# Substitutions in a minibinder against futalosine hydrolase

The target is futalosine hydrolase from Bacillota, an enzyme of menaquinone biosynthesis. The site spans helices, short strand segments and loops, and mixes hydrophobic side chains with charged ones.

Target sequence: MSGGKGLSLEKNMDFRYTRKGTTYIRRSWHISMFNQQKVLIATSVTAEQKAIQAGLGRDAQVDVMTIGVGPMSAAAYTAKALASKDYDLVISMGIAGGFKGKAAVESLVVADALIAADLGAESSDGFLPLDDLGFGSIYLRPDQEMVEQVVSTLFAAYPFVHQGAILTRATVTGTEQTASRLIKRYPDAVAEAMEGFGVGTAAKAFGVPFLEIRSISNEVGPRNREAWKLKESLSLLTKVSSVLWRDYT

Starting binder, a helical protein of 93 residues: MSAEEKFEKLSEEARKLYEELLEDVEKEAEKAGFKIEELEKMSFEELIKDPRGGKLAEVIKEYAKKYGKELDESVLEKKASSMFKNAIRVLRQ

The two are predicted to dock like this:
Amino acid sequence: MSGGKGLSLEKNMDFRYTRKGTTYIRRSWHISMFNQQKVLIATSVTAEQKAIQAGLGRDAQVDVMTIGVGPMSAAAYTAKALASKDYDLVISMGIAGGFKGKAAVESLVVADALIAADLGAESSDGFLPLDDLGFGSIYLRPDQEMVEQVVSTLFAAYPFVHQGAILTRATVTGTEQTASRLIKRYPDAVAEAMEGFGVGTAAKAFGVPFLEIRSISNEVGPRNREAWKLKESLSLLTKVSSVLWRDYT
Amino acid sequence: MSAEEKFEKLSEEARKLYEELLEDVEKEAEKAGFKIEELEKMSFEELIKDPRGGKLAEVIKEYAKKYGKELDESVLEKKASSMFKNAIRVLRQ
């Protein structure tokens, strides 16, 4: 992780505030949050790619790639991209399910940990995560200062931003019973998706910093596609892009 | 109302709430005798444990609750910690 190098530590969000009776306008006319950085945004499907691209503008220096659905496809195609071009940062971005009481529908989640929730062994007493077996870690942790900066930047533009662990699952959770077991096993989890750990694994293999940012389209549990806020969650990805790559002149 | 119009209203509400948070944090920090440089080096847990920090910590938790309807307490605590750090970074500048 290139600890802050090539990443502006100044907030470049344009907003107004009052201090000691005087109203100030904080304005950055020259730097987005990721200014001068080559960023790969890894997403799963074309709908997400289009939504993210729409917020970046025509001339943004960000590559938005579909890397498929699921952790294996995500790892393979992210690694392929990293092998072919130098990037300063990789972001796994897309929609996700939020756990009840953890991340509401139409909120954003910035991961402070990526958890390979399906990596482990089945036993007569239940599932044993891989790190309980001593075969490595099921956790990947983005740079925490970068996570905090992203949360702060997004919060200034949208109030429902959360920080928490995101599970990477190879199977979308479809029952309340599975959702409850996952939260019991991983009490810090706030959301579930299918790609983050795969993207993070590829990024780590290349020594590239990584993040995961998700727009919550549905609650984790019984499948109820009618309740999904897909249009709203895709529009929120557009907002994430526009906020994080805002340029001022 | 379109989704874009809906999100623009929420963005303006977030900005206003952020302004209120900054003002209240600065006011309570001054009343408690904290220097902003001092607070920049503190975690939210350290603020709660500091004899001067109780009222300021309460103010930040109240703002976190405004965002946190129907969220678990552990998520609200992380949110309060993030809000504290963000507010101090802005005030330090």

All structures and binding changes described here are computed predictions, not measurements. Each step makes substitutions in the parent sequence, meaning the best binder so far, and is compared with it.

## 1. D72S + Q93R

Binder loop residue Asp72 forms a salt bridge with target Lys102 and a backbone hydrogen bond with Gly101, while the terminal Gln93 hydrogen-bonds to target Arg26. The modelled interaction gets weaker, and the parent sequence stays. The variant has no reliable pose. Losing the charge beside Lys102 may matter, but neither substitution is tested alone.

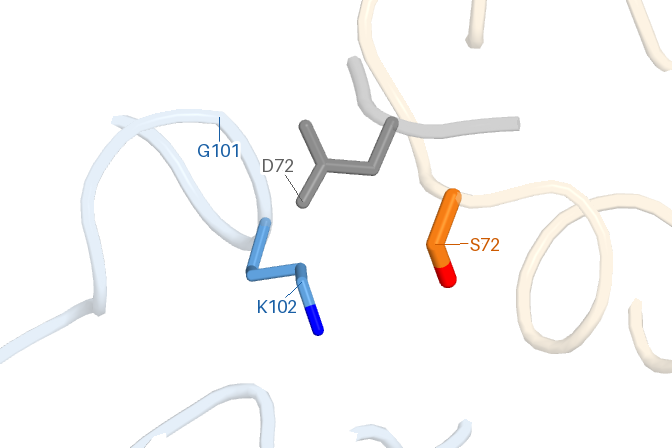
D72S beside target Gly101 and Lys102, with the old side chain gray, the new one orange and target residues blue. Dashes in these pictures mark polar contacts in a single prediction; a bond that most other predictions lack is treated as absent in the text.

## 2. K6R

Lys6, in binder helix 1, forms a salt bridge with target Glu106. Predicted binding is essentially unchanged, so lysine stays. Arginine reaches both Glu106 and Glu232 on the target, while binder Lys79 loses its hydrogen bond to the target Val161 backbone. Gain and loss may cancel.

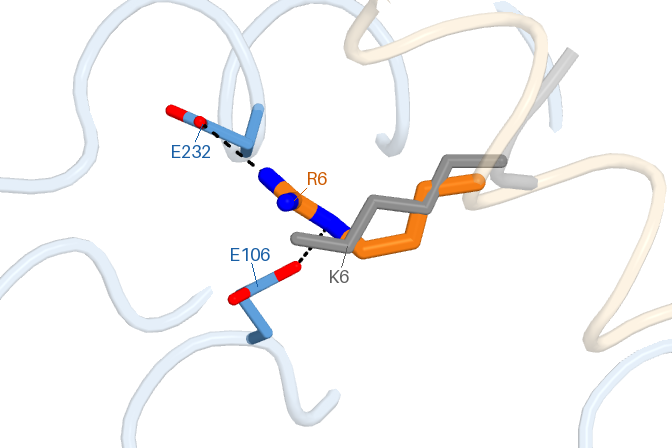
K6R with target Glu106 and Glu232.

## 3. S11V

Ser11 in helix 1 hydrogen-bonds to the backbone of target Ala157. The substitution is predicted to impair binding and is dropped. The variant cannot be placed with confidence, but valine lacks the hydroxyl for that bond, a plausible cause.

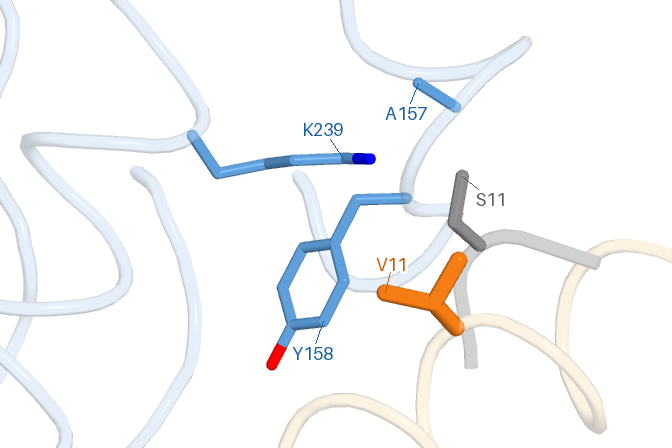
S11V with target Ala157, Tyr158 and Lys239.

## 4. L10F

Leu10, also in helix 1, rests against target Tyr158. The modelled interaction holds about level, and leucine is kept. Phenylalanine touches target Phe160 as well as Tyr158, which suggests that extra hydrophobic bulk here adds little.

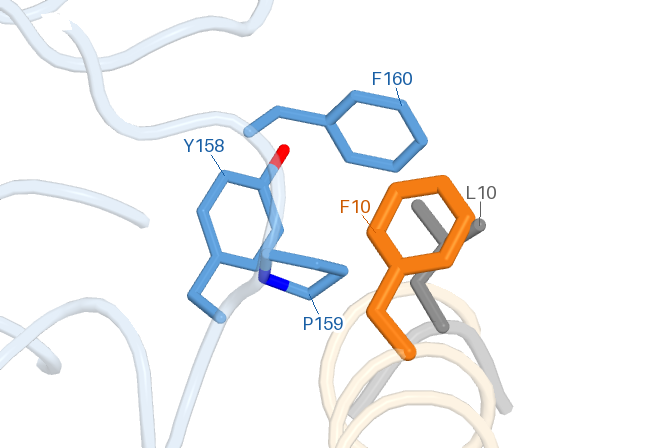
L10F with target Tyr158, Pro159 and Phe160.

## 5. E70P + D72S + V90I

In the binder loop, Glu70 grazes target Gly101 and Asp72 pairs with target Lys102. Val90 in helix 5 lightly contacts target Arg26. This combination is predicted to diminish binding and is set aside. Its geometry is uncertain. D72S is shared with step 1, which casts suspicion on it without isolating it.

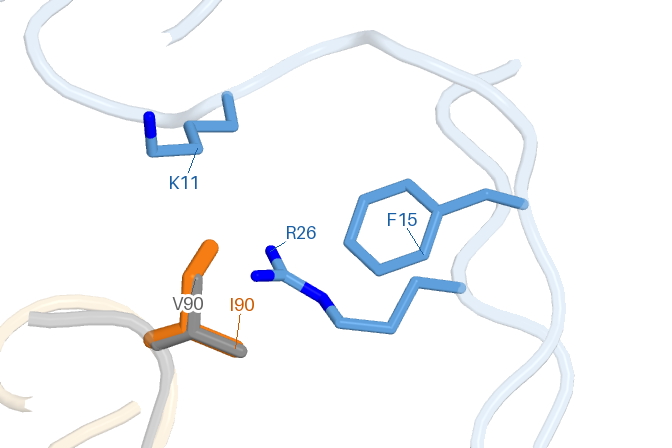
V90I laid onto the parent pose, near target Lys11, Phe15 and Arg26.

## 6. E8N + N86K

Glu8 in helix 1 has no lasting target contact, whereas Asn86 in helix 5 lies against target Ser152 and hydrogen-bonds to it. With both replaced, the modelled interaction gets weaker, and neither is kept. No dependable pose emerges. A long, charged lysine may fit poorly where a short amide sat, though E8N could also contribute.

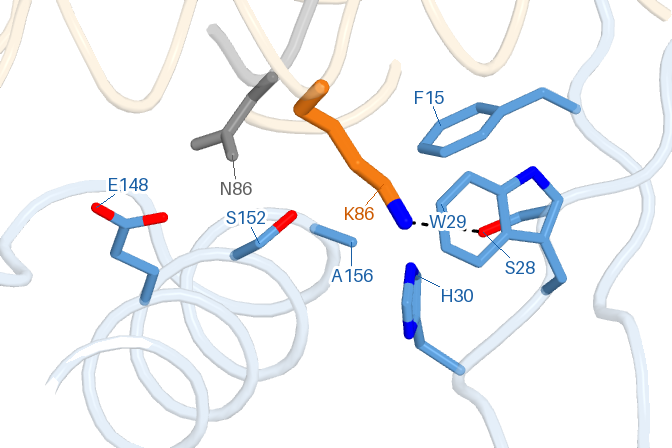
N86K among target residues including Trp29, Glu148 and Ser152.

## 7. S11P + E26R + R89D

Binder Ser11 bonds to the target Ala157 backbone. Glu26 in helix 1 and Arg89 in helix 5 form salt bridges with target Arg19 and Glu148, respectively. The set is predicted to impair binding, leaving the parent sequence in place. The new contacts are unresolved. Proline may distort helix 1, and Asp89 may repel target Glu148, but the effects cannot be separated.

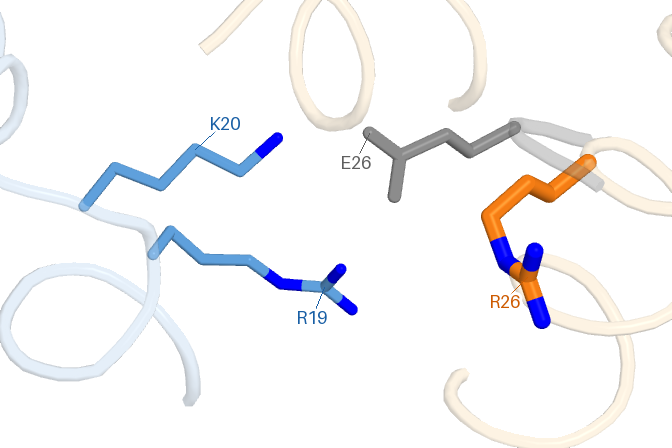
E26R with target Arg19 and Lys20.

## 8. S11A + E19K + S82R

In helix 1, Ser11 bonds to target Ala157 and Glu19 leans on target Tyr17. Ser82 in helix 5 just reaches target Val151. The modelled interaction weakens, and the variant is discarded. With no trustworthy pose, the missing Ser11 hydroxyl and crowding by binder Arg82 are only candidate explanations.

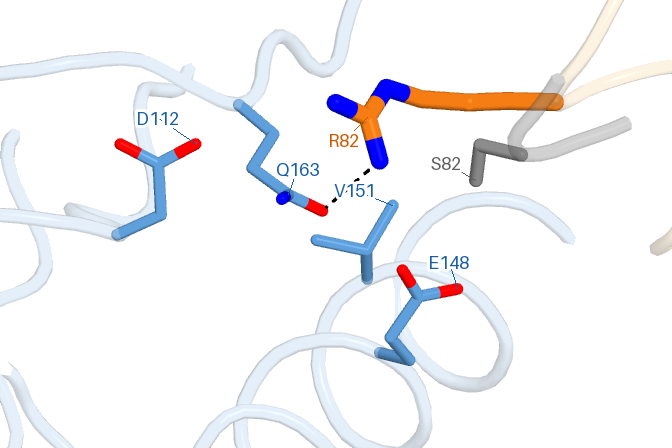
S82R with target Asp112, Glu148, Val151 and Gln163.

## 9. S11F + L71Y

Binder Ser11 supplies the bond to target Ala157, and loop residue Leu71 sits against target Lys102 and His162. The pair is predicted to diminish binding and is not carried forward. Its placement is unreliable. Every replacement of Ser11 fares worse, consistent with a role for its small polar side chain, although only valine is tested alone.

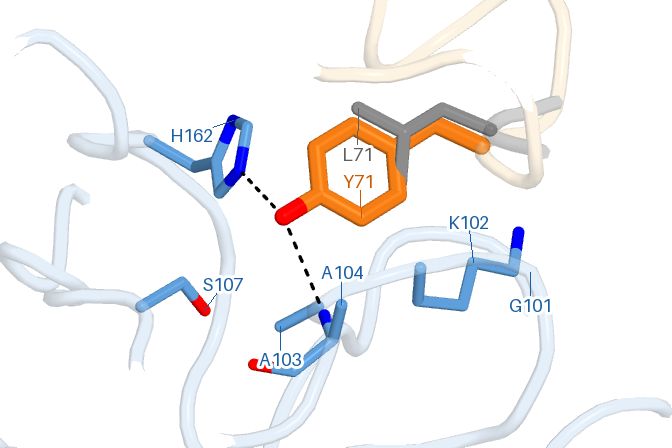
L71Y near target residues including Gly101, Lys102 and His162.

## 10. L71D

Leu71 offers a nonpolar surface to target Lys102 and His162. Aspartate is predicted to improve binding, and this variant becomes the parent sequence. Asp71 only brushes target Gly101, Lys102 and His162, but binder Ser74 gains a hydrogen bond to Lys102. Binder Leu22 loses contact with target Tyr17, as does Lys79 with the target Val161 backbone. The new bond and a negative charge near Lys102 may outweigh those losses.

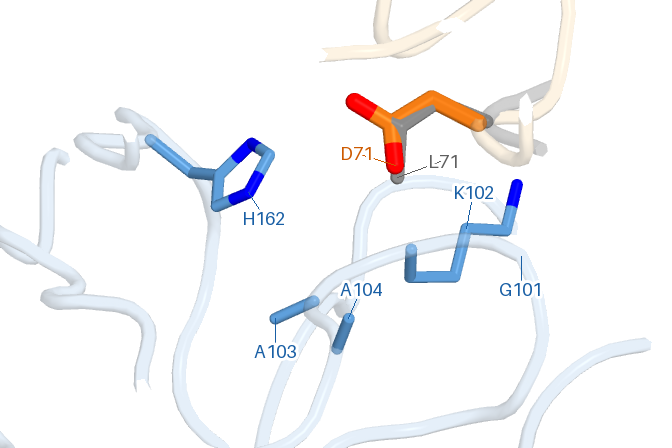
L71D with the target loop from Gly101 to Ala104, and His162.

## 11. K6N + Q93Y

Binder Lys6 pairs with target Glu106, and Gln93 now makes a backbone hydrogen bond to target Arg26. The modelled interaction gets much weaker, so the step 10 sequence stays. The variant has no well-defined pose. Shortening and neutralizing Lys6 near acidic target residues may be costly, but the tyrosine could share responsibility.

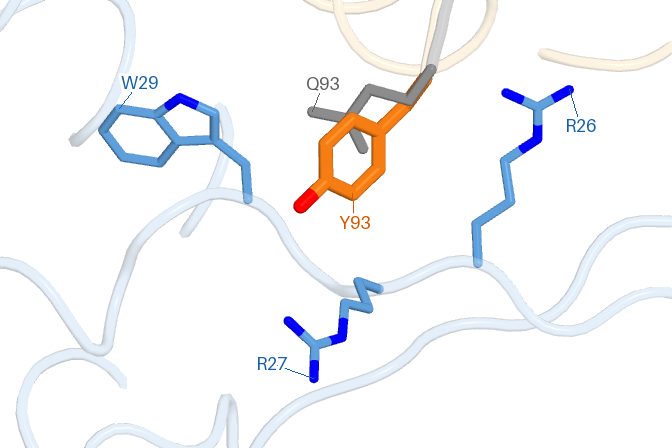
Q93Y laid onto the parent pose, near target Arg26, Arg27 and Trp29.

## 12. L17F + Y18L + D71L

In helix 1, Leu17 skims target Phe155, while Tyr18 contacts target Phe155 and Ala156 and hydrogen-bonds to Ser152. Loop residue Asp71 lies loosely by target Gly101, Lys102 and His162. Together the substitutions are predicted to boost binding greatly, giving a new parent sequence.

The pose shifts. Phe17 settles against target Pro159 and Phe160, Leu18 against target Phe155, Ala156 and Pro159, and the restored Leu71 against target Gly101 and Lys102. Binder Ala3, Lys6 and Leu10 gain contacts with target Lys231, Glu232 and Glu106, respectively. Lys6 gives up its salt bridge to Glu106, and binder Phe7 and Leu10 part from target Tyr158 and Pro159, respectively.

Fuller coverage of the hydrophobic patch is a likely reason. Since D71L reverses a favorable substitution, positions 17 and 18 seem the more probable source, though neither is isolated.

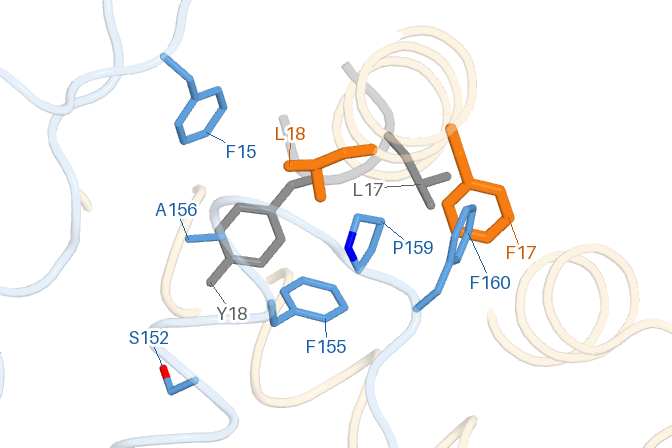
Y18L and L17F with target residues including Phe155, Ala156, Pro159 and Phe160.

## 13. K78L + S82F + L91D

All three positions lie in helix 5, where Lys78 and Leu91 make no persistent target contact and Ser82 grazes target Val151. The substitutions are predicted to impair binding severely and are dropped. The pose is uncertain, and the old contacts do not explain so large a loss. Phenylalanine might crowd the interface, or aspartate might destabilize the helix.

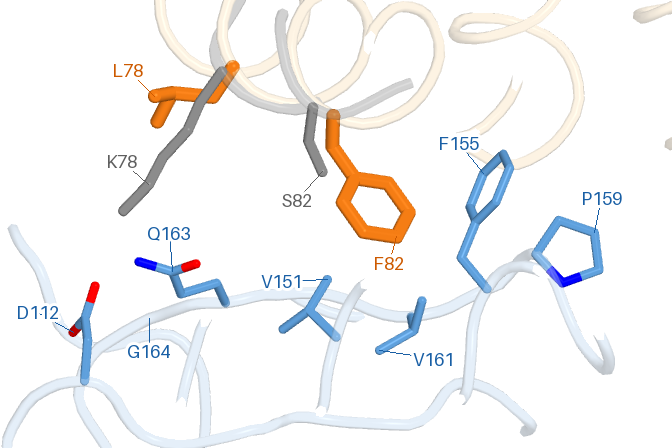
S82F and K78L laid onto the parent pose, near target residues including Asp112, Val151 and Phe155.

## 14. E26R + V75A

Glu26 in helix 1 forms a salt bridge with target Arg19, and Val75 in helix 5 touches target Lys102. The modelled interaction gets stronger, and both substitutions are kept. Arg26 has no consistent target partner, Ala75 still meets Lys102, and binder Asp72 gains close contact with that lysine. The smaller alanine may let the loop settle around it, although E26R could contribute too.

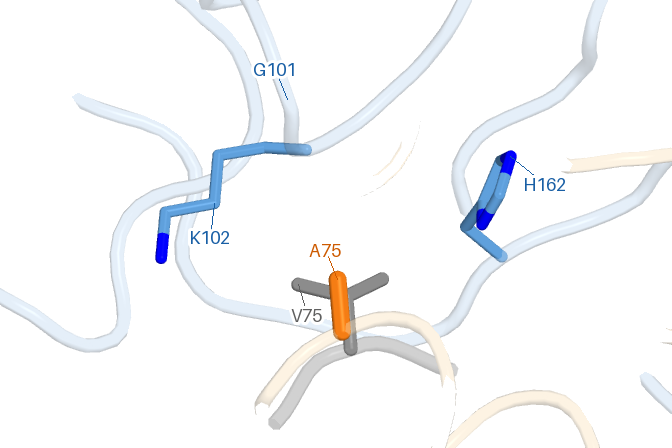
V75A with target Gly101, Lys102 and His162.

## The final design and what the target favors

The best design comes from step 14. It carries L17F + Y18L + E26R + V75A and is predicted to bind far better than the start.

Final sequence: MSAEEKFEKLSEEARKFLEELLEDVRKEAEKAGFKIEELEKMSFEELIKDPRGGKLAEVIKEYAKKYGKELDESALEKKASSMFKNAIRVLRQ

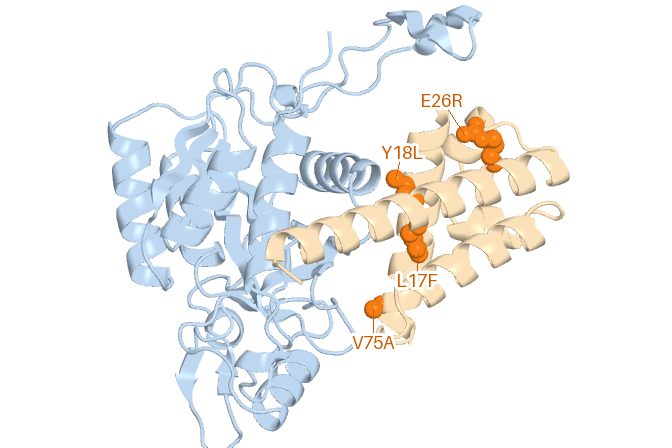
The final complex, with the target pale blue, the binder pale orange and side chains that differ from the start as orange spheres.

The predictions favor a hydrophobic face on binder helix 1. Leu10, Ala14, Phe17 and Leu18 cover the target stretch from Phe155 to Phe160, while Phe7 meets target Ser235 and Leu236. Binder Tyr67, Met83 and Val90 extend the cover over that stretch.

Around it, the favored contacts are more polar. Binder Asp72 pairs with target Lys102, flanked by nonpolar Leu71 and a small Ala75. In helix 5, Lys79 bonds to the target backbone at Pro159 and Val161, Lys85 pairs with target Glu148, and Asn86 bonds to target Ser152. The salt bridge to target Arg19 appears dispensable, and enlarging binder positions 6 or 10 brings no clear predicted gain.

The predictions argue against replacing binder Ser11, at least in the starting pose. More tentatively, because the evidence comes from combined substitutions, they disfavor removing the charge at 6 or 72, reversing it at 89, placing lysine at 86 or adding bulk at 82 or 93.